# Design review: a nanobody against an Aestuariivirga phosphocholine cytidylyltransferase family protein

A proline set in a helix marks this site on the target, a phosphocholine cytidylyltransferase family protein from Aestuariivirga. Around it lies a mostly helical surface, rich in alanine and leucine, with a few charged side chains.

Target sequence: MAAGRGVRMGPRGQSIPKGFIEVGGRTLVSRSLSLLAAAGIRDVTIVTGHLAENYAGLAPVPGLAVATLHNPLFAEKGSFESLRVGLGAMGGPFLLLESDIIYEPRALATVLESGHDSVILTSGPTGAGDEVYVWADDHHGVARFRGMSKQRTTHPDAPFGELVGISKISAALAHSLSIHADEAKPDSDYESAVVRAAGDTRIACLRVDDLLWGEIDDEAMLARVEAHLWPRLVALG

Starting nanobody: QLQLVESGGGLVQAGGSMRLSCAASRNIAYAAVGWHRQAPGKQRELVAKIWVSLTFYADSVKGRFTISRDNTKNTVYLQMNSLKVEDTAVYYCAALPVVEDREYWGQGTQVTVSS

Here is the predicted structure of the unmutated complex.
Amino acid sequence: MAAGRGVRMGPRGQSIPKGFIEVGGRTLVSRSLSLLAAAGIRDVTIVTGHLAENYAGLAPVPGLAVATLHNPLFAEKGSFESLRVGLGAMGGPFLLLESDIIYEPRALATVLESGHDSVILTSGPTGAGDEVYVWADDHHGVARFRGMSKQRTTHPDAPFGELVGISKISAALAHSLSIHADEAKPDSDYESAVVRAAGDTRIACLRVDDLLWGEIDDEAMLARVEAHLWPRLVALG
Amino acid sequence: QLQLVESGGGLVQAGGSMRLSCAASRNIAYAAVGWHRQAPGKQRELVAKIWVSLTFYADSVKGRFTISRDNTKNTVYLQMNSLKVEDTAVYYCAALPVVEDREYWGQGTQVTVSS
């Protein structure tokens, strides 16, 4: 799911629209849209795949304009193509969100409050088993993005954190991502575009050790979220 | 159930200041909390909103009103400075908790600004 001038969001790779998974009686997409509206985002673009028709029935969120943008190549291309399709529709700075995550409001607030033009949000260790590790270097007290990978051993030092899937994208970074998206192989993930763009633009990494969040890719992950994460999210108020 | 109780309203001279409080019956640290007002014969309007640390203000009150929160007291405040007669209204606190679709409203508190 992605917002004009604020947020971009899309499905990660080829999958069933995981944003329609329900937790606590609401879909992941509907919850994210409500949180984005609460944060003051006015425009959202959702990049859709094979099951794009599910998004046509989304309930309106007051103060939020929601558009969909179909990726016709979703079966043939990785998540990088979904990013490229969204970038073609939006030229300015935006917030990029994964559609298959659930998270506490602090995740959005931390990214939006940052004074850095481009920001990647990370958490502490989750134990989820499908982590994307993020490495960063200290540059004058700022953690600057160096790389990310599903392989913990890609870099010799300890990861800075685990990727949450919420990022603030500057106009400069969006431009760099567009260039690398046009050069990408058909099956590339958007993560690889970010690694290449980090050579062109500065990206700050933020870490929230105790962040309540989770990714939901299957029934086992949903069960874990419902049993362990959801009660804690409810307790936040 | 979430109960919201506004306090701090009353009569104030134009140019003066007043602080409204909205006390919640439970934790609202991550709820979207707004102050709305309704002047006689007018539609209810959002005045200020706080969500986590982010704040938003209606143009008519920017620079004069400040919304803030004390999470240890489950209380949201509206500091109103440089008050104008046009600020006269019933002020309502409203909250939307993070896990619910339901917005909760207080009973309102009257603010009257005399010239």
């Amino acid at each position: 799911m992605a917002a004009g001038r604020g947020v971009r969001m899309g499905p990660r790779g080829q999958s069933i629209p995981k944003g329609f998974i329900e937790v606590g009686g609401r879909t992941l997409v509907s919850r994210s849209l409500s949180l984005l509206a609460a944060a003051g985002i006015r425009d959202v673009t959702i990049v859709t795949g094979h099951l794009a028709e599910n998004y046509a029935g989304l309930a309106p969120v007051p103060g939020l304009a929601v558009a969909t943008l179909h990726n016709p190549l979703f079966a043939e291309k990785g998540s990088f193509e979904s990013l490229r399709v969204g970038l073609g529709a939006m030229g300015g700075p935006f917030l990029l969100l994964e559609s298959d995550i659930i998270y506490e409001p602090r995740a959005l607030a931390t990214v939006l409050e940052s004074g850095h033009d481009s920001v990647i949000l990370t958490s502490g260790p989750t134990g989820a088993g499908d982590e994307v590790y993020v490495w960063a270097d200290d540059h004058h007290g700022v953690a600057r993005f160096r790389g990310m990978s599903k392989q913990r051993t890609t870099h010799p030092d300890a990861p800075f954190g685990e990727l949450v899937g919420i990022s603030k994208i500057s106009a400069a970074l969006a431009h760099s991502l567009s260039i690398h998206a046009d050069e990408a192989k058909p099956d590339s993930d958007y993560e690889s575009a970010v690694v290449r763009a980090a050579g062109d633009t500065r990206i700050a990494c933020l870490r929230v050790d105790d962040l309540l969040w989770g990714e939901i890719d299957d029934e086992a992950m949903l069960a874990r979220v419902e049993a362990h994460l959801w009660p804690r999210l409810v307790a936040l108020g | 159930q979430l109960q919201l109780v506004e306090s701090g309203g009353g009569l104030v001279q134009a140019g003066g200041s007043m602080r409204l409080s909205c006390a919640a019956s439970r934790n609202i640290a991550y709820a979207a909390v707004g102050w709305h007002r309704q002047a006689p014969g007018k539609q209810r309007e959002l005045v200020a909103k706080i969500w986590v640390s982010l704040t938003f203000y209606a143009d008519s009150v920017k620079g004069r009103f400040t919304i803030s929160r004390d999470n240890t007291k489950n209380t949201v405040y509206l500091q109103m400075n440089s008050l104008k007669v046009e600020d006269t209204a019933v002020y309502y606190c409203a909250a939307l908790p993070v896990v619910e679709d339901r917005e909760y409203w207080g009973q309102g508190t009257q603010v009257t600004v005399s010239s």

The structures, and whether each change helps or harms binding, are computed predictions that no experiment has checked. Numbering is sequential along each chain and follows no antibody scheme. Every substitution is in the nanobody, and each variant is built on and compared with the incumbent, the best design so far.

1. D101E lengthens a CDR3 aspartate that lies against the target's R26 and forms a salt bridge with it. The variant ranks about level with the starting design, which remains the incumbent. The glutamate only grazes R26, so in this setting the loss of the salt bridge appears to cost little.

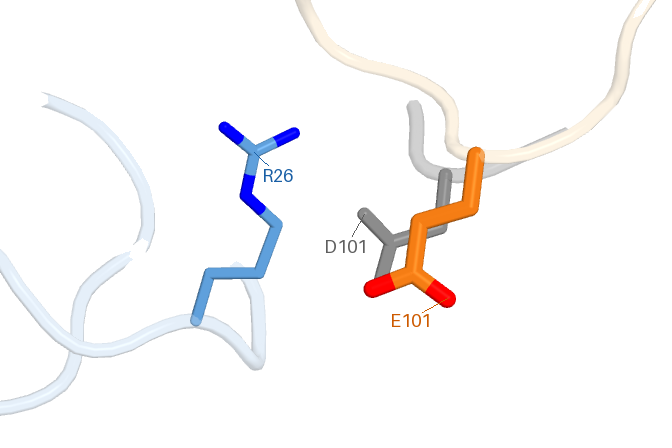
D101E is shown beside the target's R26, with the old side chain in gray, the new one in orange and the target in blue. In every panel, a dashed line is a polar contact in that particular model; the text follows the consensus of the predictions, so the two can differ.

2. V52P replaces a CDR2 valine that rests on the target's P105 and A109. It is predicted to weaken binding sharply, and valine stays. No reliable bound structure emerges, but proline removes a backbone NH and restricts the chain, so it may distort the loop.

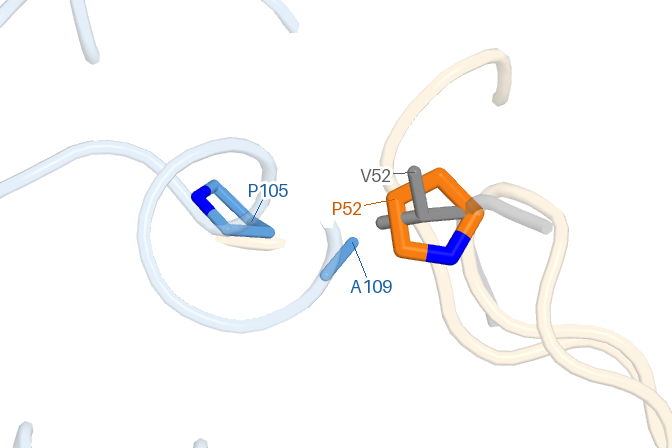
V52P is shown with the target's P105 and A109.

3. N27Q/K49W changes two residues that hydrogen-bond to the target's backbone, N27 in CDR1 at L236 and K49 in CDR2 at A38. The variant ranks lower and is dropped. Its placement on the target is too uncertain to give contacts. A longer amide or a bulky indole could each disrupt a bond, and their effects cannot be separated here.

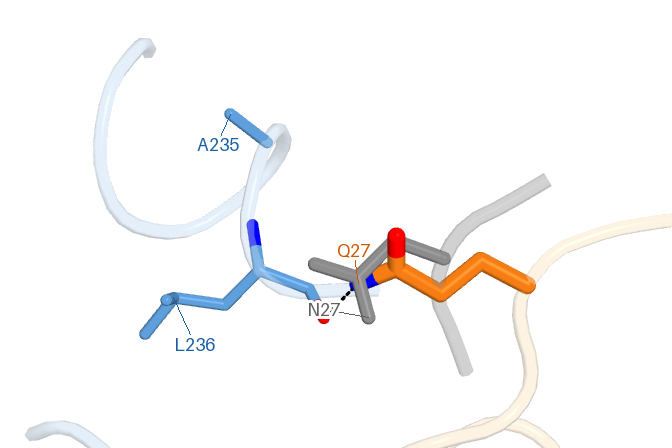
N27Q is shown with the target's A235 and L236.

4. L54N puts a polar amide in place of a CDR2 leucine that sits against the target's A39 and L112. The variant is expected to be a much weaker binder, so leucine is kept. The modelled complex is unreliable, though a likely cause is that asparagine gives up water on burial and gets little back from these nonpolar side chains.

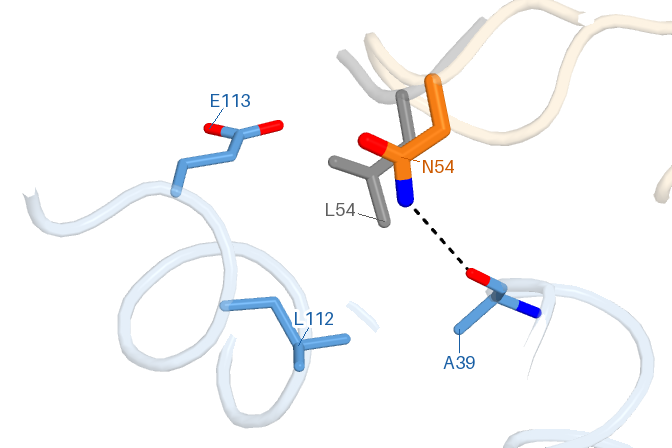
L54N is shown with the target's A39, L112 and E113.

5. A29V/K49L enlarges a CDR1 alanine that just brushes the target's L236 and replaces the lysine bonded to the backbone of the target's A38. It ranks far lower and is discarded, with no dependable binding geometry. Neither leucine nor the earlier tryptophan offers lysine's flexible amine, which suggests that this donor matters. Both were paired with another substitution, however, so the cause remains open.

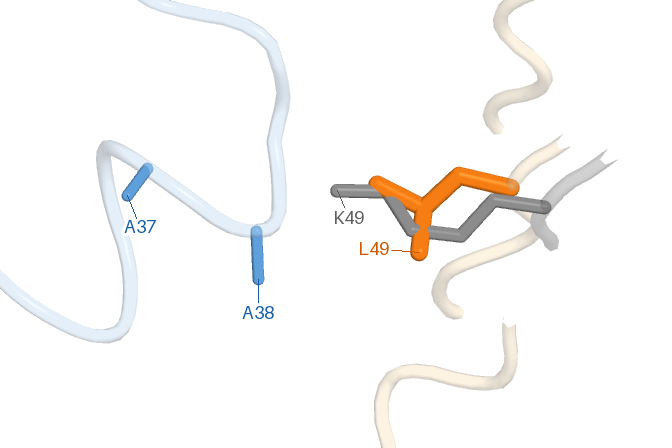
K49L is shown with the target's A37 and A38.

6. Y30F removes the hydroxyl from a CDR1 tyrosine that contacts the target's P105 and L236. Predicted binding is essentially unchanged, and the incumbent stands. The phenylalanine still meets L236 and leans on the target's R106 in place of P105, so the hydroxyl seems dispensable.

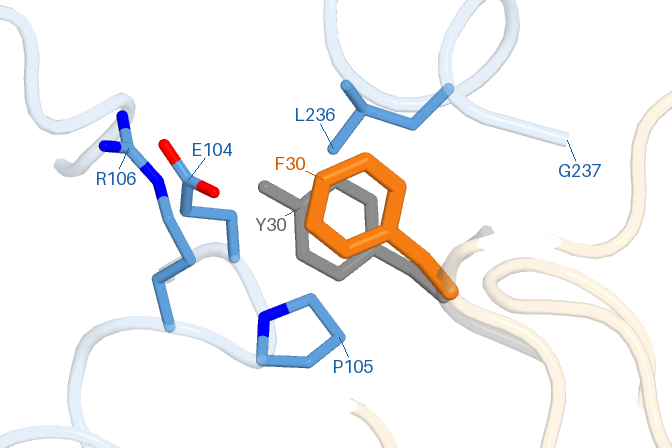
Y30F is shown with target residues including P105, R106 and L236.

7. Y30M exchanges the same tyrosine, on the target's P105 and L236, for a flexible thioether. The variant ranks about the same, and tyrosine is retained. Methionine reaches both of those residues, which suggests that nonpolar contact is enough here, with or without a ring.

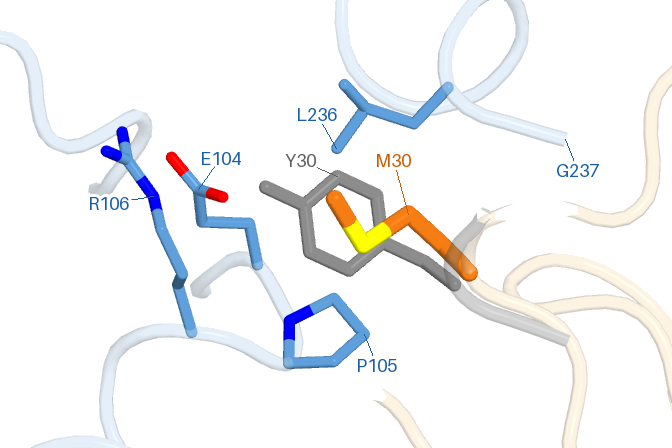
Y30M is shown with target residues including P105, R106 and L236.

8. W51F shrinks a CDR2 tryptophan that lies across the target's L35, A38, A39, P105 and L108. It is predicted to strengthen binding greatly, and the variant becomes the incumbent. Phenylalanine keeps all of these contacts except L108. In CDR3, V98 and E100 gain backbone hydrogen bonds to the target's R31 and R26, respectively. The smaller ring may fit this alanine-lined patch better and let the nanobody settle against the target.

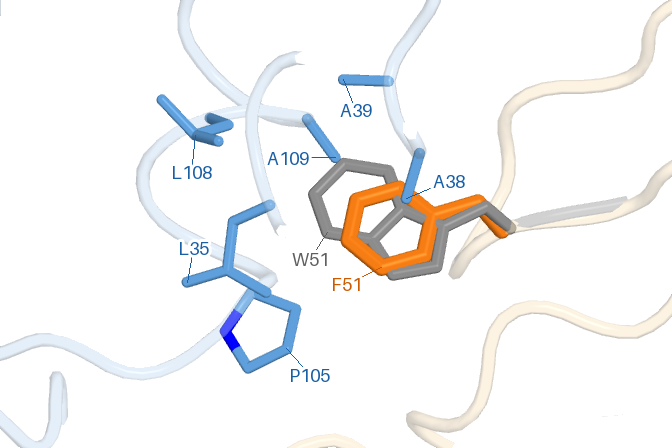
W51F is shown with the target's L35, A38, A39, P105, L108 and A109.

9. V98I adds a carbon to a CDR3 valine that now touches the target's P105 and has a backbone hydrogen bond to its R31. The ranking hardly moves, and valine stays. Isoleucine contacts the target's L35, the backbone bond shifts to its R26, and the nanobody's Y30 loses a contact with its R106. The loop seems to trade contacts without net benefit.

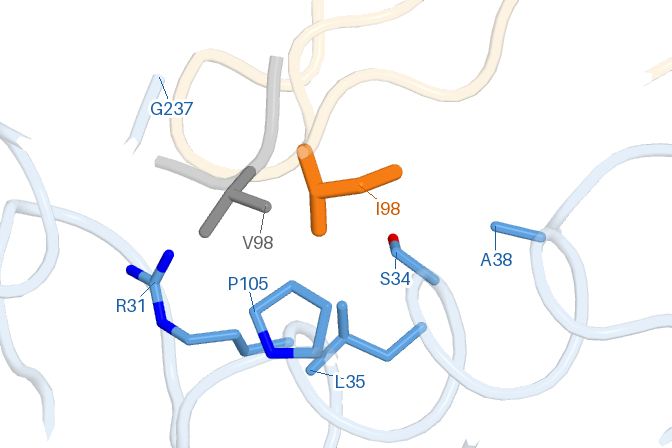
V98I is shown with target residues including R31, L35 and P105.

10. S53T adds a methyl group to a CDR2 serine that hydrogen-bonds to the target's E113. The variant is expected to bind about as well as the incumbent and is not carried forward. Threonine makes the same bond, and its methyl apparently adds little.

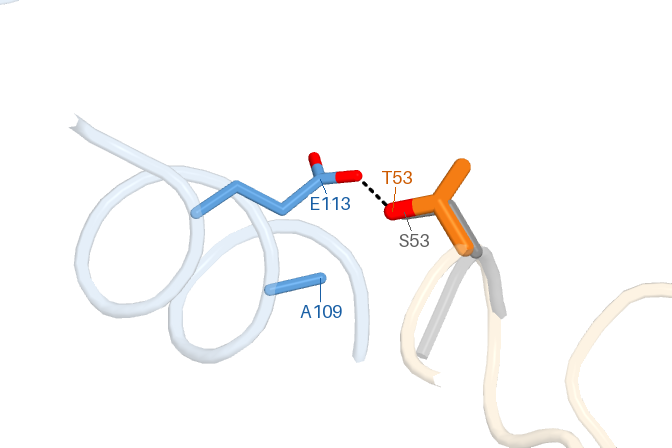
S53T is shown with the target's A109 and E113.

11. P97I replaces a CDR3 proline that has only a glancing contact with the target's G237. The variant ranks higher and takes over as the incumbent. Isoleucine also only skims G237. The nanobody's V98 loses its links to the target's R31 and P105, and its E100 loses the bond to the target's R26. These contacts do not explain the gain, though removing proline's constraint may relax the loop.

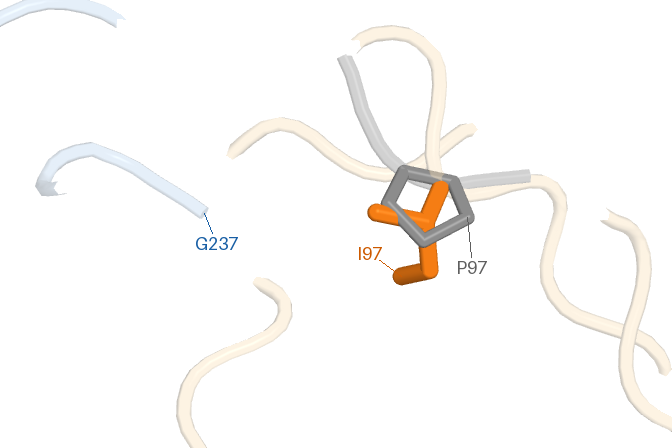
P97I is shown with the target's G237.

12. F51L/S53F alters the CDR2 phenylalanine, now on the target's A38, A39 and P105, together with the serine bonded to the target's E113. Predicted binding is far weaker, and neither substitution is kept. L51 retains only A39, while F53 lies against the target's A109, T110 and E113 without the hydrogen bond. The nanobody's K49 also loses its bond to the target's backbone, made at A37 in the incumbent. An underfilled patch, a carboxylate deprived of its partner, or both could be responsible.

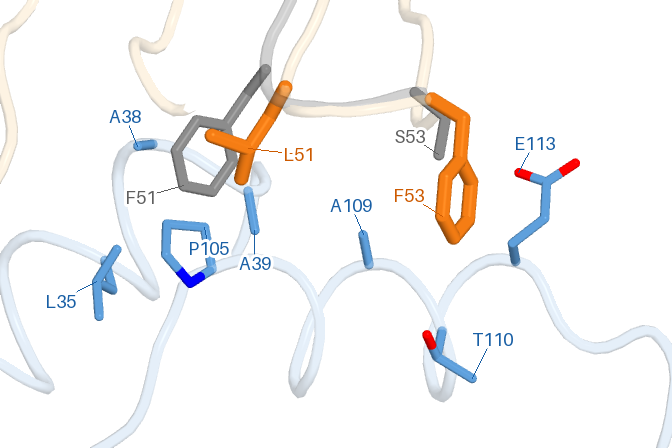
F51L/S53F is shown with target residues including A38, A39, P105 and E113.

13. S53R/V98F replaces the serine bonded to the target's E113 and the CDR3 valine, which now contacts the target's L35 and has a backbone bond to its R26. The variant is expected to be a stronger binder and becomes the incumbent. R53 lies along E113 and forms a salt bridge with it, F98 spreads over the target's S34, L35 and A38, and the nanobody's K49 gains contact with A38. Charge pairing and broader coverage of the helix are both plausible contributors, but neither substitution is tested alone.

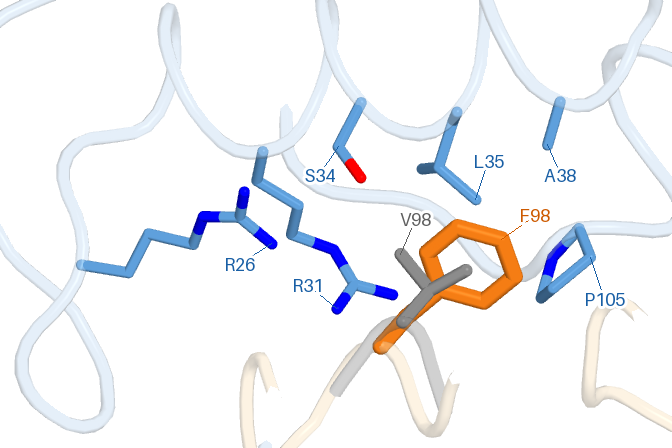
V98F is shown with target residues including S34, L35 and A38.

14. D101E is made again on this incumbent, where the aspartate still forms a salt bridge with the target's R26. The variant ranks lower, and aspartate stays. Glutamate keeps both the contact and the salt bridge, so the contacts leave the drop unexplained. Since the same substitution is neutral in the starting design, the altered CDR3 may be less able to accommodate the extra length.

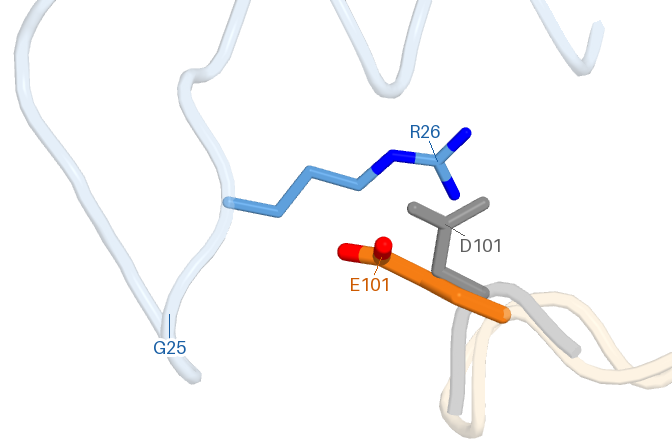
D101E is shown with the target's G25 and R26.

The best design overall is variant 13, which carries W51F/S53R/P97I/V98F. It ranks far above the starting nanobody, and its interface is modelled with confidence.

Final nanobody: QLQLVESGGGLVQAGGSMRLSCAASRNIAYAAVGWHRQAPGKQRELVAKIFVRLTFYADSVKGRFTISRDNTKNTVYLQMNSLKVEDTAVYYCAALIFVEDREYWGQGTQVTVSS

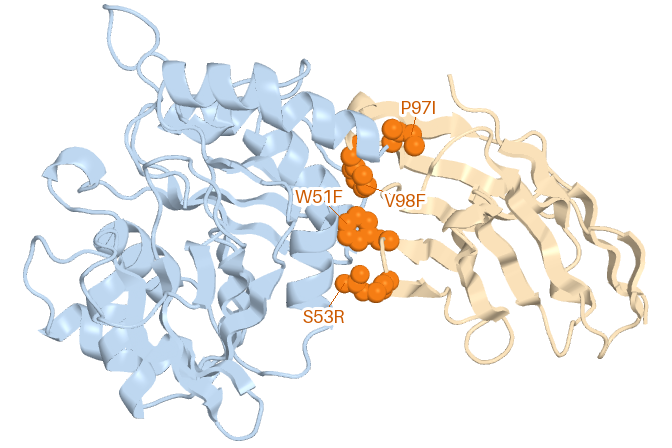
The whole final complex is shown with the target in pale blue, the nanobody in pale orange and the side chains that differ from the start as orange spheres.

The predictions favor a binder that covers the target's L35, A38, A39 and P105 with well-fitted nonpolar side chains. CDR2 supplies much of this cover. Phenylalanine is strongly preferred to tryptophan at position 51, supported by V52, L54 and F56, although the last is never varied. In CDR3, the favored arrangement has isoleucine in place of proline at 97, phenylalanine at 98, and the unvaried V99 against the target's W230, L233 and V234. In CDR1, position 30 accepts tyrosine, phenylalanine or methionine.

Around this core, the best-ranked design keeps hydrogen-bond donors at 27 and 49 for the target's backbone and aspartate at 101 for its R26. Position 53 suits a polar partner for the target's E113, with arginine ranking highest when accompanied by F98. The predictions argue against proline at 52, asparagine at 54 and, in the final context, glutamate at 101. They also disfavor F51L/S53F and nonpolar replacements for K49, though that evidence comes only from paired substitutions.